The target is a bacterial nucleotidyltransferase domain: MKATKYHLISKIQWGDSDMRVGKSKKANATCIRRSEASLDHAIRKIKESGIAPYVSGLYLYGSCARKEQDFNSDVDLLLELSPDFNTKRYRDVVILLKGSVSPSALELPDVDLKVVIGDSWKNNNMLYYKNIKMEGINVWEIH

The starting binder is a nanobody, numbered sequentially along its chain: DVQLQASGGGSVQAGGSLRLSCVASQNLPFNTRLGWYRQVPGSQRERVALISLGIPYYAGSVEGRFTISRDNAKNSIYLQMNNLKPEDSAVYYCRASNDNKYWGQGTQVTVSS

The two are predicted to dock like this:
């Protein structure tokens, strides 16, 4: 039952003497625990789903990856599926999964699940994908 | 892009009712999480009601008094608020979340004793 406890990353961009540190609002322990609960819920839902065999990566990004989440922050995930994933066959599973990855408990953050097929997103120069490449954390059990 | 237009706030005596409406500018997929939040100045915004995959959920402070509903034909969600209390006074916001996150503007609810 113990869900994998992949670590949210250590902070990287915290300048040692940057006087702007107060503008980079670090998450308190409560917000971190809340987002970790939502992340664990999402991972479990993906593992229980019919698309689990096709997962090639699951990347945490956004404020939770930077440990800058506040009380209102969502947990942002990019789900990478194998290049041979049949999107037509699994359409309804993906639609339902995008909803069920968020916990039903109102006090926990929502999970925003973006789905991509294959790894071509890593070559996409849009700012959205560049940010995921820079800050994203693979939270899927891969070994 | 989707815009949400919230309305229906106002002033009411304790024990009264109000109905909030939130109209989306286009259809929202079934897996969109639709919710109502409220905020009192100086406090964190709190979620009071949610529809997820057709199932409604409520904060304990409003359960039994508030009802969230969705009208797909009108691209609308509603919050029926009954037996209102002064503690329900706040700015109310609707939210839709799927691949993107959308907020409506606030609508003030004031409940006087």
């Amino acid at each position: 039952m113990k869900a994998t406890k992949y670590h949210l990353i250590s902070k990287i961009q915290w300048g040692d003497s940057d006087m702007r540190v107060g503008k980079s609002k670090k998450a308190n322990a409560t917000c971190i625990r809340r987002s970790e609960a939502s992340l664990d819920h999402a991972i479990r839902k993906i593992k229980e789903s019919g698309i689990a065999p096709y997962v090639s990566g699951l990347y945490l990004y956004g404020s939770c990856a930077r440990k800058e989440q506040d009380f209102n922050s969502d947990v942002d995930l990019l789900l990478e599926l194998s290049p041979d994933f049949n999107t037509k066959r699994y359409r309804d599973v993906v639609i339902l999964l995008k909803g069920s990855v968020s916990p039903s408990a109102l006090e926990l953050p929502d999970v925003d699940l973006k789905v991509v097929i294959g790894d071509s997103w890593k070559n996409n120069n849009m700012l959205y994908y560049k940010n995921i490449k820079m800050e994203g954390i693979n939270v899927w059990e891969i070994h | 892009d989707v815009q949400l237009q919230a309305s229906g706030g106002g002033s009411v005596q304790a024990g009264g009712s109000l109905r909030l409406s939130c109209v989306a500018s286009q259809n929202l997929p079934f897996n969109t999480r639709l919710g109502w939040y409220r905020q009192v100045p100086g406090s964190q915004r709190e979620r009071v009601a949610l529809i997820s995959l057709g199932i409604p959920y409520y904060a304990g402070s409003v359960e039994g008094r508030f009802t969230i509903s969705r009208d797909n034909a009108k691209n609308s969600i509603y919050l029926q608020m009954n037996n209102l209390k002064p503690e329900d006074s706040a700015v109310y916001y609707c939210r839709a979340s799927n691949d993107n996150k959308y907020w409506g503007q606030g609508t003030q609810v004031t409940v006087s004793s």

All structures and binding outcomes here come from computation, and none has been measured.

## Variant 1: N31F/R33S

If N31F/R33S is made, predicted binding is far poorer than for the parent, here the starting nanobody. In the parent's CDR1, Asn31 hydrogen-bonds to the backbone of target Ile95. Arg33 lies against target Ser102, hydrogen-bonds to the Pro103 backbone and forms a salt bridge with Asp110. Phenylalanine has no polar group and serine lacks arginine's reach and charge, which may explain why the variant cannot be placed reliably on the target.

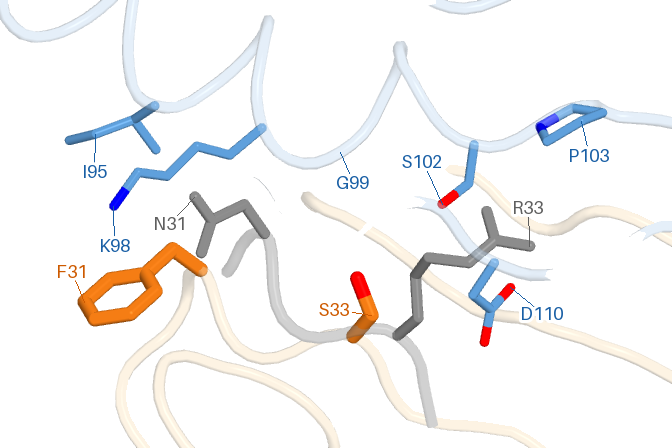
N31F/R33S near target Ile95, Pro103 and Asp110, with old side chains gray, new ones orange and target residues blue. Throughout, dashed lines are the polar contacts of just the one model drawn; the text counts only contacts that most of the models share.

## Variant 2: Y58S/N98G

With Y58S/N98G, modelled binding comes out stronger than for the parent. Position 58 in CDR2 only grazes target Leu106, and position 98 in CDR3 only grazes target Asp112, both before and after. These contacts do not explain the gain, though glycine may let CDR3 bend more comfortably. Both mutations are carried forward in the new parent.

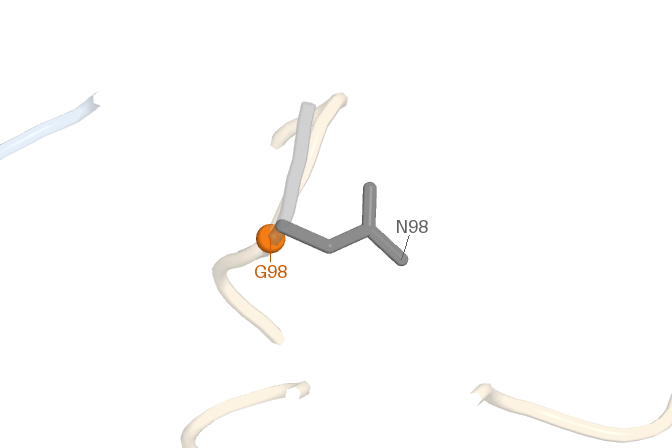
N98G, with no target residue near enough to be drawn.

## Variant 3: D99Q/K101H

Per the model, D99Q/K101H probably lowers affinity. In the parent's CDR3, Asp99 pairs with target Lys98, and Lys101 with target Asp74 and Asp112. Gln99 merely brushes the target, while His101 stays against those aspartates and hydrogen-bonds to Asp74 but forms no salt bridge. The comparison suggests that neutral polar groups are weak substitutes for complementary charges here.

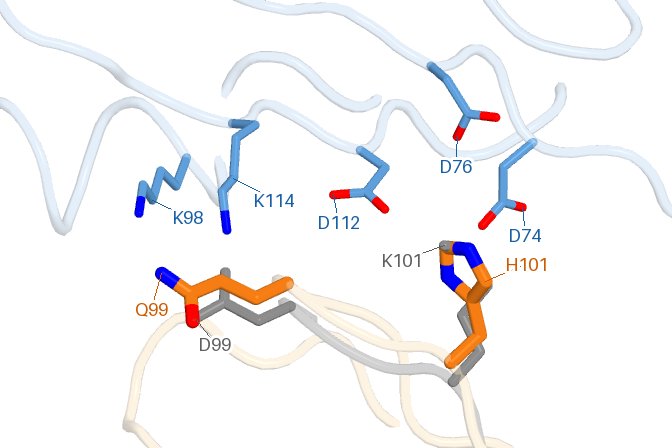
D99Q/K101H beside target Asp74, Lys98 and Asp112.

## Variant 4: F30Y/R95K

If F30Y/R95K is made, binding is expected to be poorer. The binder's Phe30 rests on Leu96 in a target helix, a contact that the more polar Tyr30 does not hold. Arg95 in CDR3 spans target Asp74 and Asp110, whereas Lys95 pairs only with Asp74, plausibly because its amine is more compact than arginine's broad guanidinium group. The binder's Leu53 also leaves target Gly99 and Ser100.

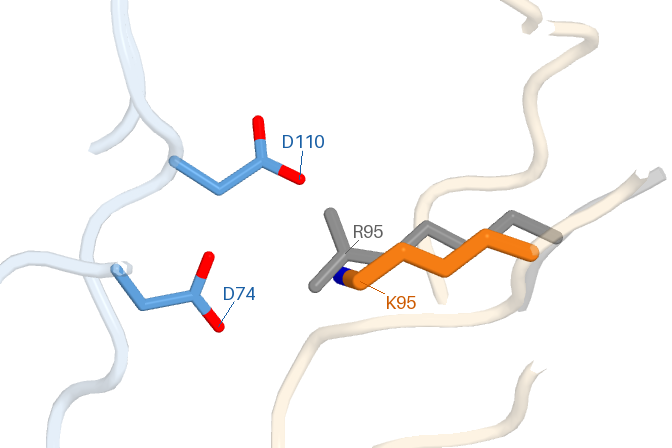
R95K beside target Asp74 and Asp110.

## Variant 5: R33T/L50N

With R33T/L50N, computed binding is much weaker than for the parent, and no dependable complex emerges. Threonine cannot reproduce Arg33's salt bridge to target Asp110. In CDR2, polar asparagine replaces a leucine that lies against target Leu106. Either the lost charge or the lost hydrophobic surface could be responsible.

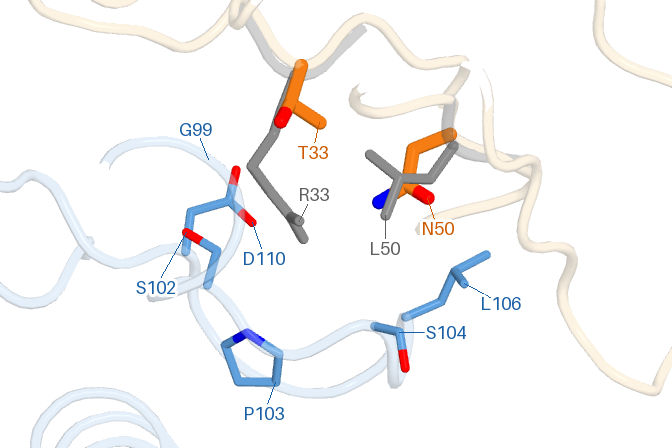
R33T/L50N laid onto the parent's pose, near target Pro103, Leu106 and Asp110.

## Variant 6: R95D/S97N

Per the model, R95D/S97N probably cuts affinity sharply. The variant's position on the target is uncertain, but the parent suggests a cause: R95D puts a negative charge where arginine paired with target Asp74 and Asp110, inviting repulsion. The accompanying mutation lengthens the binder's Ser97, which hydrogen-bonds to Asp110, and its share of the loss is unknown.

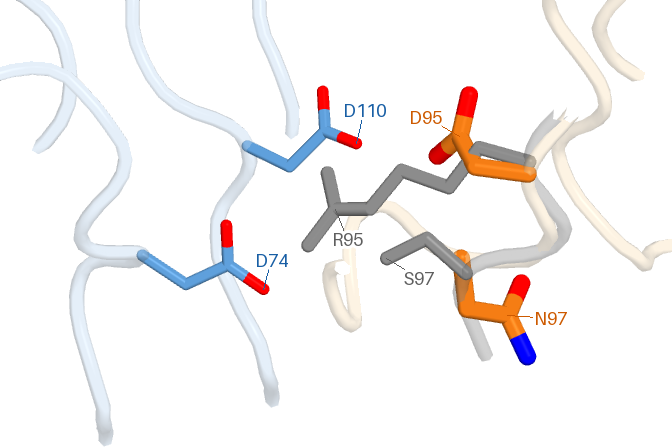
R95D/S97N laid onto the parent's pose, beside target Asp74 and Asp110.

## Variant 7: N31R/R33G

If N31R/R33G is made, predicted binding is far poorer, with no credible bound arrangement. Arginine is much longer than the asparagine that bonded to the backbone of target Ile95, and glycine removes the side chain that reached target Pro103 and Asp110. A positive charge elsewhere in CDR1 apparently does not make up for Arg33.

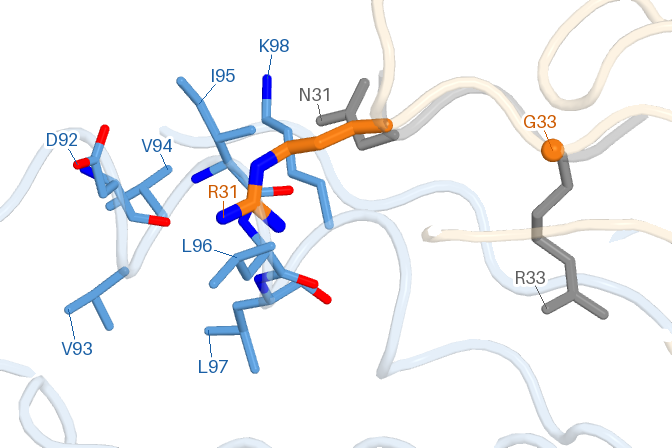
N31R/R33G laid onto the parent's pose, near target Ile95, Leu96 and Lys98.

## Variant 8: L53R/S97N

With L53R/S97N, modelled binding comes out much weaker than for the parent. Leu53 in CDR2 sits against the target helix at Leu96, Gly99 and Ser100. Arg53 only skims Leu96, and the binder's Phe30 loses its hold on that leucine too. Since Asn97 preserves the hydrogen bond to target Asp110, the likelier cause is a long, charged side chain on a largely nonpolar patch.

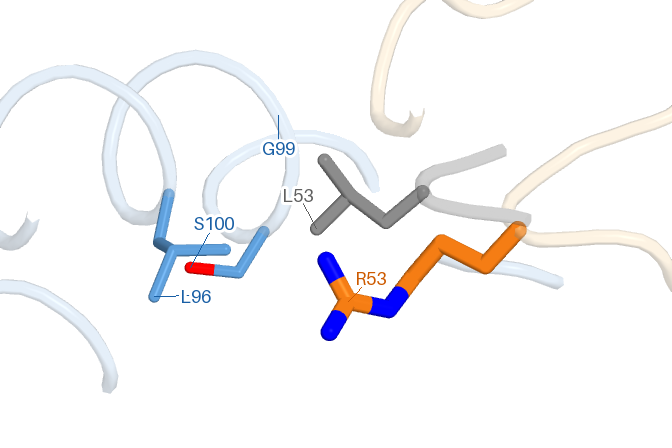
L53R beside target Leu96, Gly99 and Ser100.

## Variant 9: S58P/R95M

Per the model, S58P/R95M probably lowers affinity greatly, and the complex cannot be modelled with confidence. Methionine retains much of Arg95's length but has no charge to offer target Asp74 and Asp110. The binder's Ser58 hardly meets target Leu106, yet proline there could distort the CDR2 backbone, so the loss cannot be assigned to charge alone.

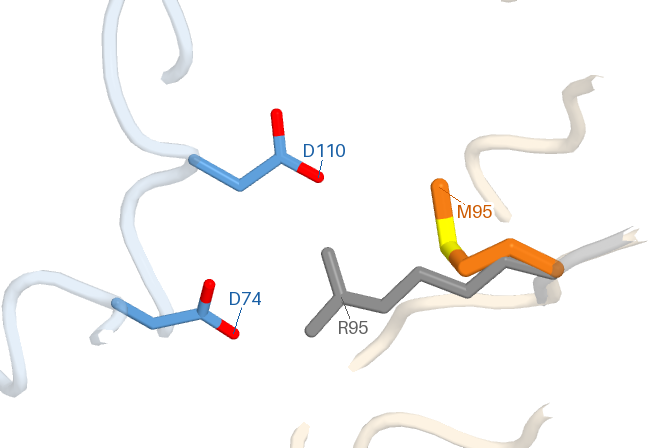
R95M laid onto the parent's pose, beside target Asp74 and Asp110.

## Variant 10: L53H/D99E

If L53H/D99E is made, binding is expected to be far poorer. Histidine puts a polar ring where leucine fitted the target helix around Gly99. Glutamate keeps the charge that paired the binder's Asp99 with target Lys98, but extends it by a methylene group. Either change could spoil the fit, and the modelled placement is too uncertain to say which.

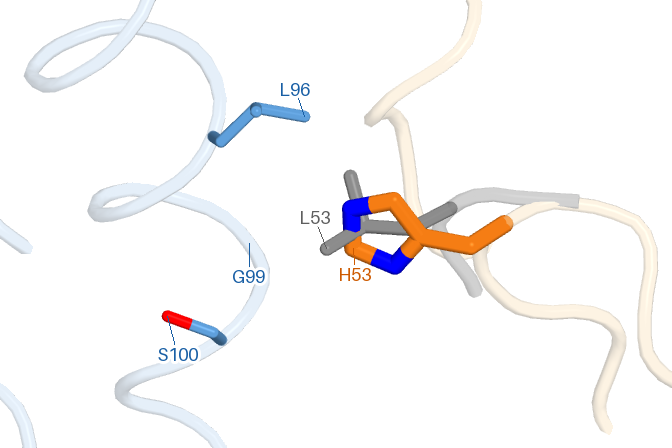
L53H beside target Leu96, Gly99 and Ser100.

## Variant 11: N31D/S52T

With N31D/S52T, predicted binding is weaker than for the parent. Aspartate resembles asparagine in shape but lacks its amide hydrogen-bond donor, and Asp31 no longer engages target Ile95. Thr52 in CDR2 loses serine's faint contact with target Gly99. The binder's Phe30, Arg33 and Leu53 also give up contacts, to target Leu96, Pro103 and Gly99 respectively. A new backbone hydrogen bond between binder Arg45 and target Asn72 apparently does not compensate.

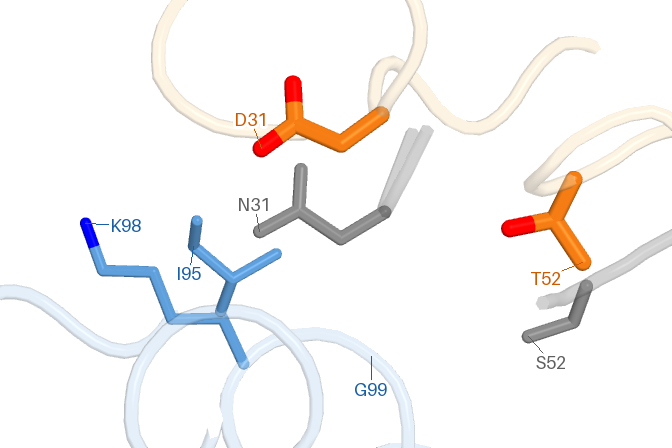
N31D/S52T near target Ile95, Lys98 and Gly99.

## Variant 12: A59S/S97K

Per the model, A59S/S97K probably boosts affinity. Position 59 in CDR2 remains at the fringe of target Leu106. In CDR3, Lys97 trades serine's hydrogen bond to target Asp110 for one to the Val111 backbone, and lies along Asp110 and Asp112. A long, positive side chain plausibly suits this acidic stretch, although no salt bridge is seen and the mutations are not tested separately. Both enter the new parent.

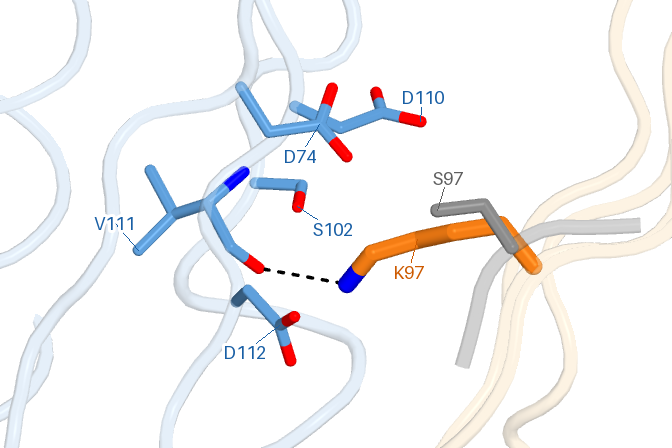
S97K beside target Asp110, Val111 and Asp112.

## Variant 13: N31G/K97V

If N31G/K97V is made, computed binding is far poorer. Gly31 loses the hydrogen bond to target Ile95 and has only glancing contact with the helix. Short, nonpolar Val97 scarcely reaches target Asp110 and gives up Val111 and Asp112. The binder's Lys101 gains a salt bridge to target Asp76, seemingly too little to offset losses in both CDR1 and CDR3.

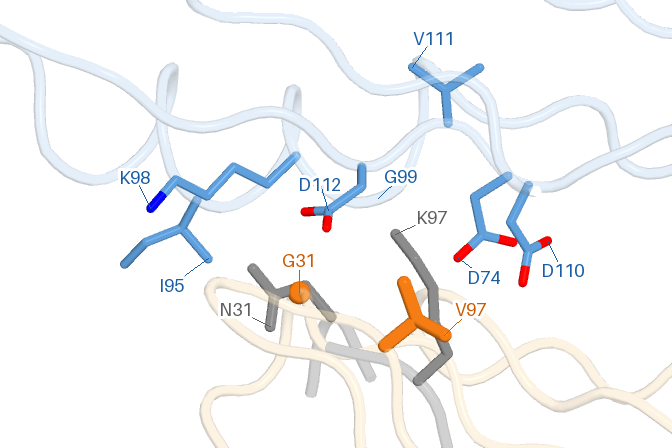
N31G/K97V near target Ile95, Asp110, Val111 and Asp112.

## Variant 14: F30V/Y57V

With F30V/Y57V, modelled binding comes out much weaker than for the parent. Val30 fails to maintain contact with target Leu96. In CDR2, Tyr57 covers target Ser104 and Leu106, but Val57 keeps only Leu106. The binder's Lys97 also slips away from target Asp112. Valine is hydrophobic but probably too small to replace the surface of these aromatic rings.

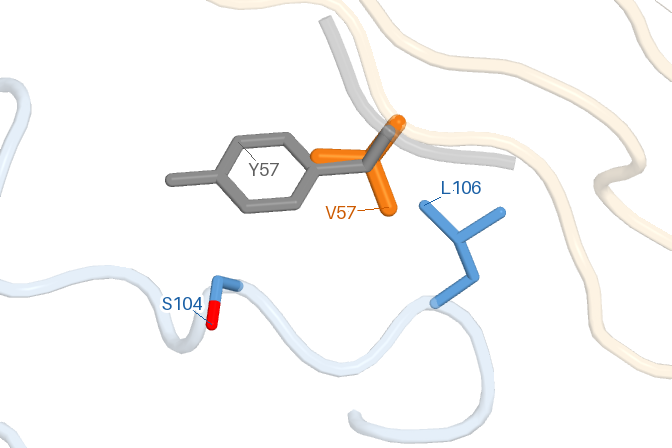
Y57V beside target Ser104 and Leu106.

## Variant 15: L50F/Y57I

Per the model, L50F/Y57I probably lowers affinity. Phe50 adds target Ser104 to leucine's contact with Leu106, and Ile57 touches the same residues as tyrosine. The binder's Arg33 even gains a hydrogen bond to the backbone of target Ser102. The contacts therefore leave the decline unexplained, and show that touching more residues need not mean a better fit.

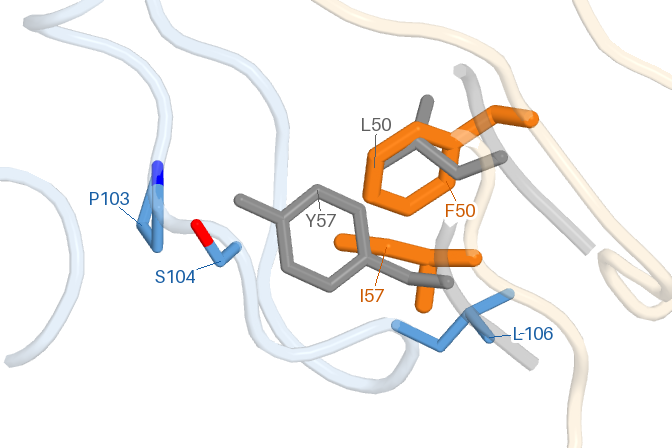
L50F/Y57I beside target Pro103, Ser104 and Leu106.

## Variant 16: K97S/D99G

If K97S/D99G is made, predicted binding is poorer. Restored to serine, the binder's position 97 only brushes target Asp110, and Gly99 has no side chain to pair with target Lys98. The binder's Arg95, though unchanged, also loses its salt bridges to target Asp74 and Asp110. This suggests that the charged residues of CDR3 help hold one another in place.

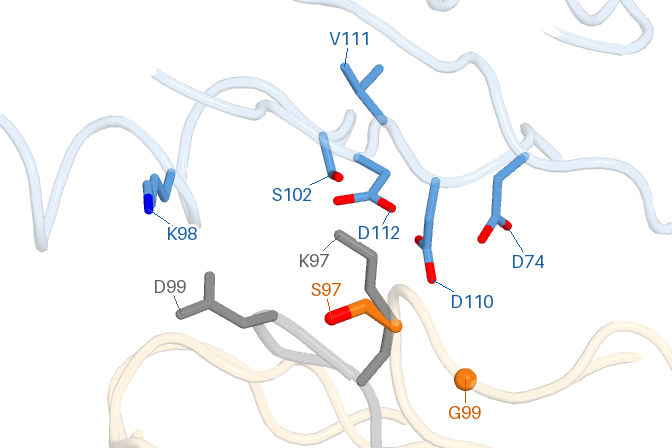
K97S/D99G near target Asp74, Lys98, Asp110 and Asp112.

## Variant 17: Y57R/K97S

With Y57R/K97S, computed binding is weaker than for the parent. Arg57 still lies against target Ser104 and Leu106, but Ser97 loses lysine's close contact with target Asp110, Val111 and Asp112. The binder's Lys101 gains contact with Asp112 and a salt bridge to target Asp76. The result fits a preference for lysine at 97, though losing the ring of Tyr57 may also contribute.

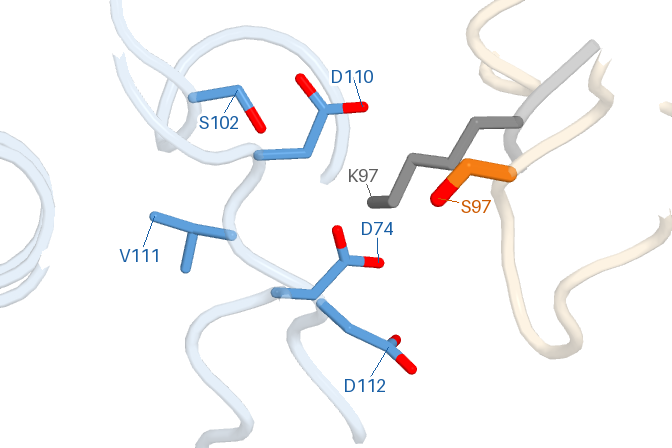
K97S beside target Asp110, Val111 and Asp112.

## Variant 18: L50P/S52L

Per the model, L50P/S52L probably reduces affinity severely, leaving no trustworthy binding geometry. Proline replaces the leucine facing target Leu106 and may disturb the backbone at the base of CDR2. Leucine at 52 adds bulk where serine just approached target Gly99, and could crowd the helix.

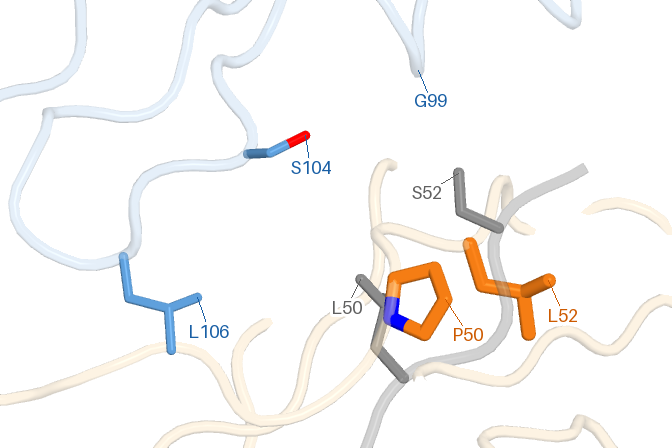
L50P/S52L near target Gly99, Ser104 and Leu106.

## The best design and what the target favors

The best design is variant 12, which carries Y58S/A59S/S97K/N98G. It is predicted to bind far better than the starting nanobody, and its modelled interface is moderately confident.

Its sequence is: DVQLQASGGGSVQAGGSLRLSCVASQNLPFNTRLGWYRQVPGSQRERVALISLGIPYSSGSVEGRFTISRDNAKNSIYLQMNNLKPEDSAVYYCRAKGDNKYWGQGTQVTVSS

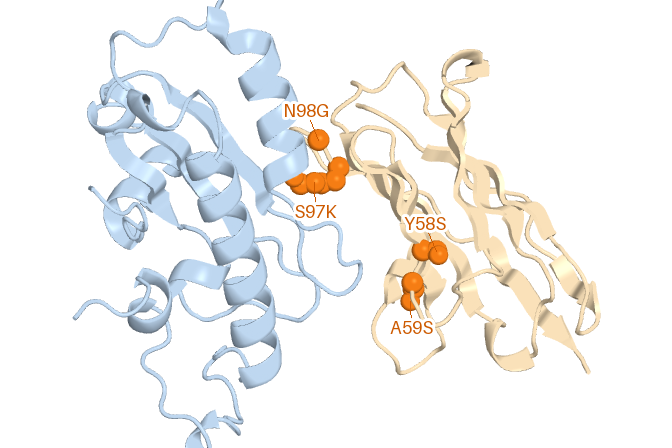
The final complex, with the target pale blue, the binder pale orange and side chains that differ from the start as orange spheres.

The predictions favor positive side chains facing the target's acidic patch. Binder Arg33, Arg47 and Arg95 converge on Asp110, Arg95 and Lys101 engage Asp74, and Lys101 also pairs with Asp112. Lys97 lies along this patch and bonds to the backbone of target Val111. The binder's Asp99 supplies the opposite charge for target Lys98.

On the target helix, the predictions favor phenylalanine at binder position 30 against Leu96, an asparagine amide at 31 for the Ile95 backbone, and leucine at 53 over Gly99 and Ser100. Target Leu106 is met by Leu50 and the ring of Tyr57, along with framework Arg47. That arginine and framework Gln44, which rests against target Phe71, are never varied. Small residues are accommodated at the peripheral positions 58, 59 and 98.

The computed results argue against removing or reversing the binder's interface charges, making its hydrophobic contacts polar, shrinking its aromatic residues or putting proline into CDR2. Because every variant carries a pair of mutations, these preferences remain inferences about the individual positions.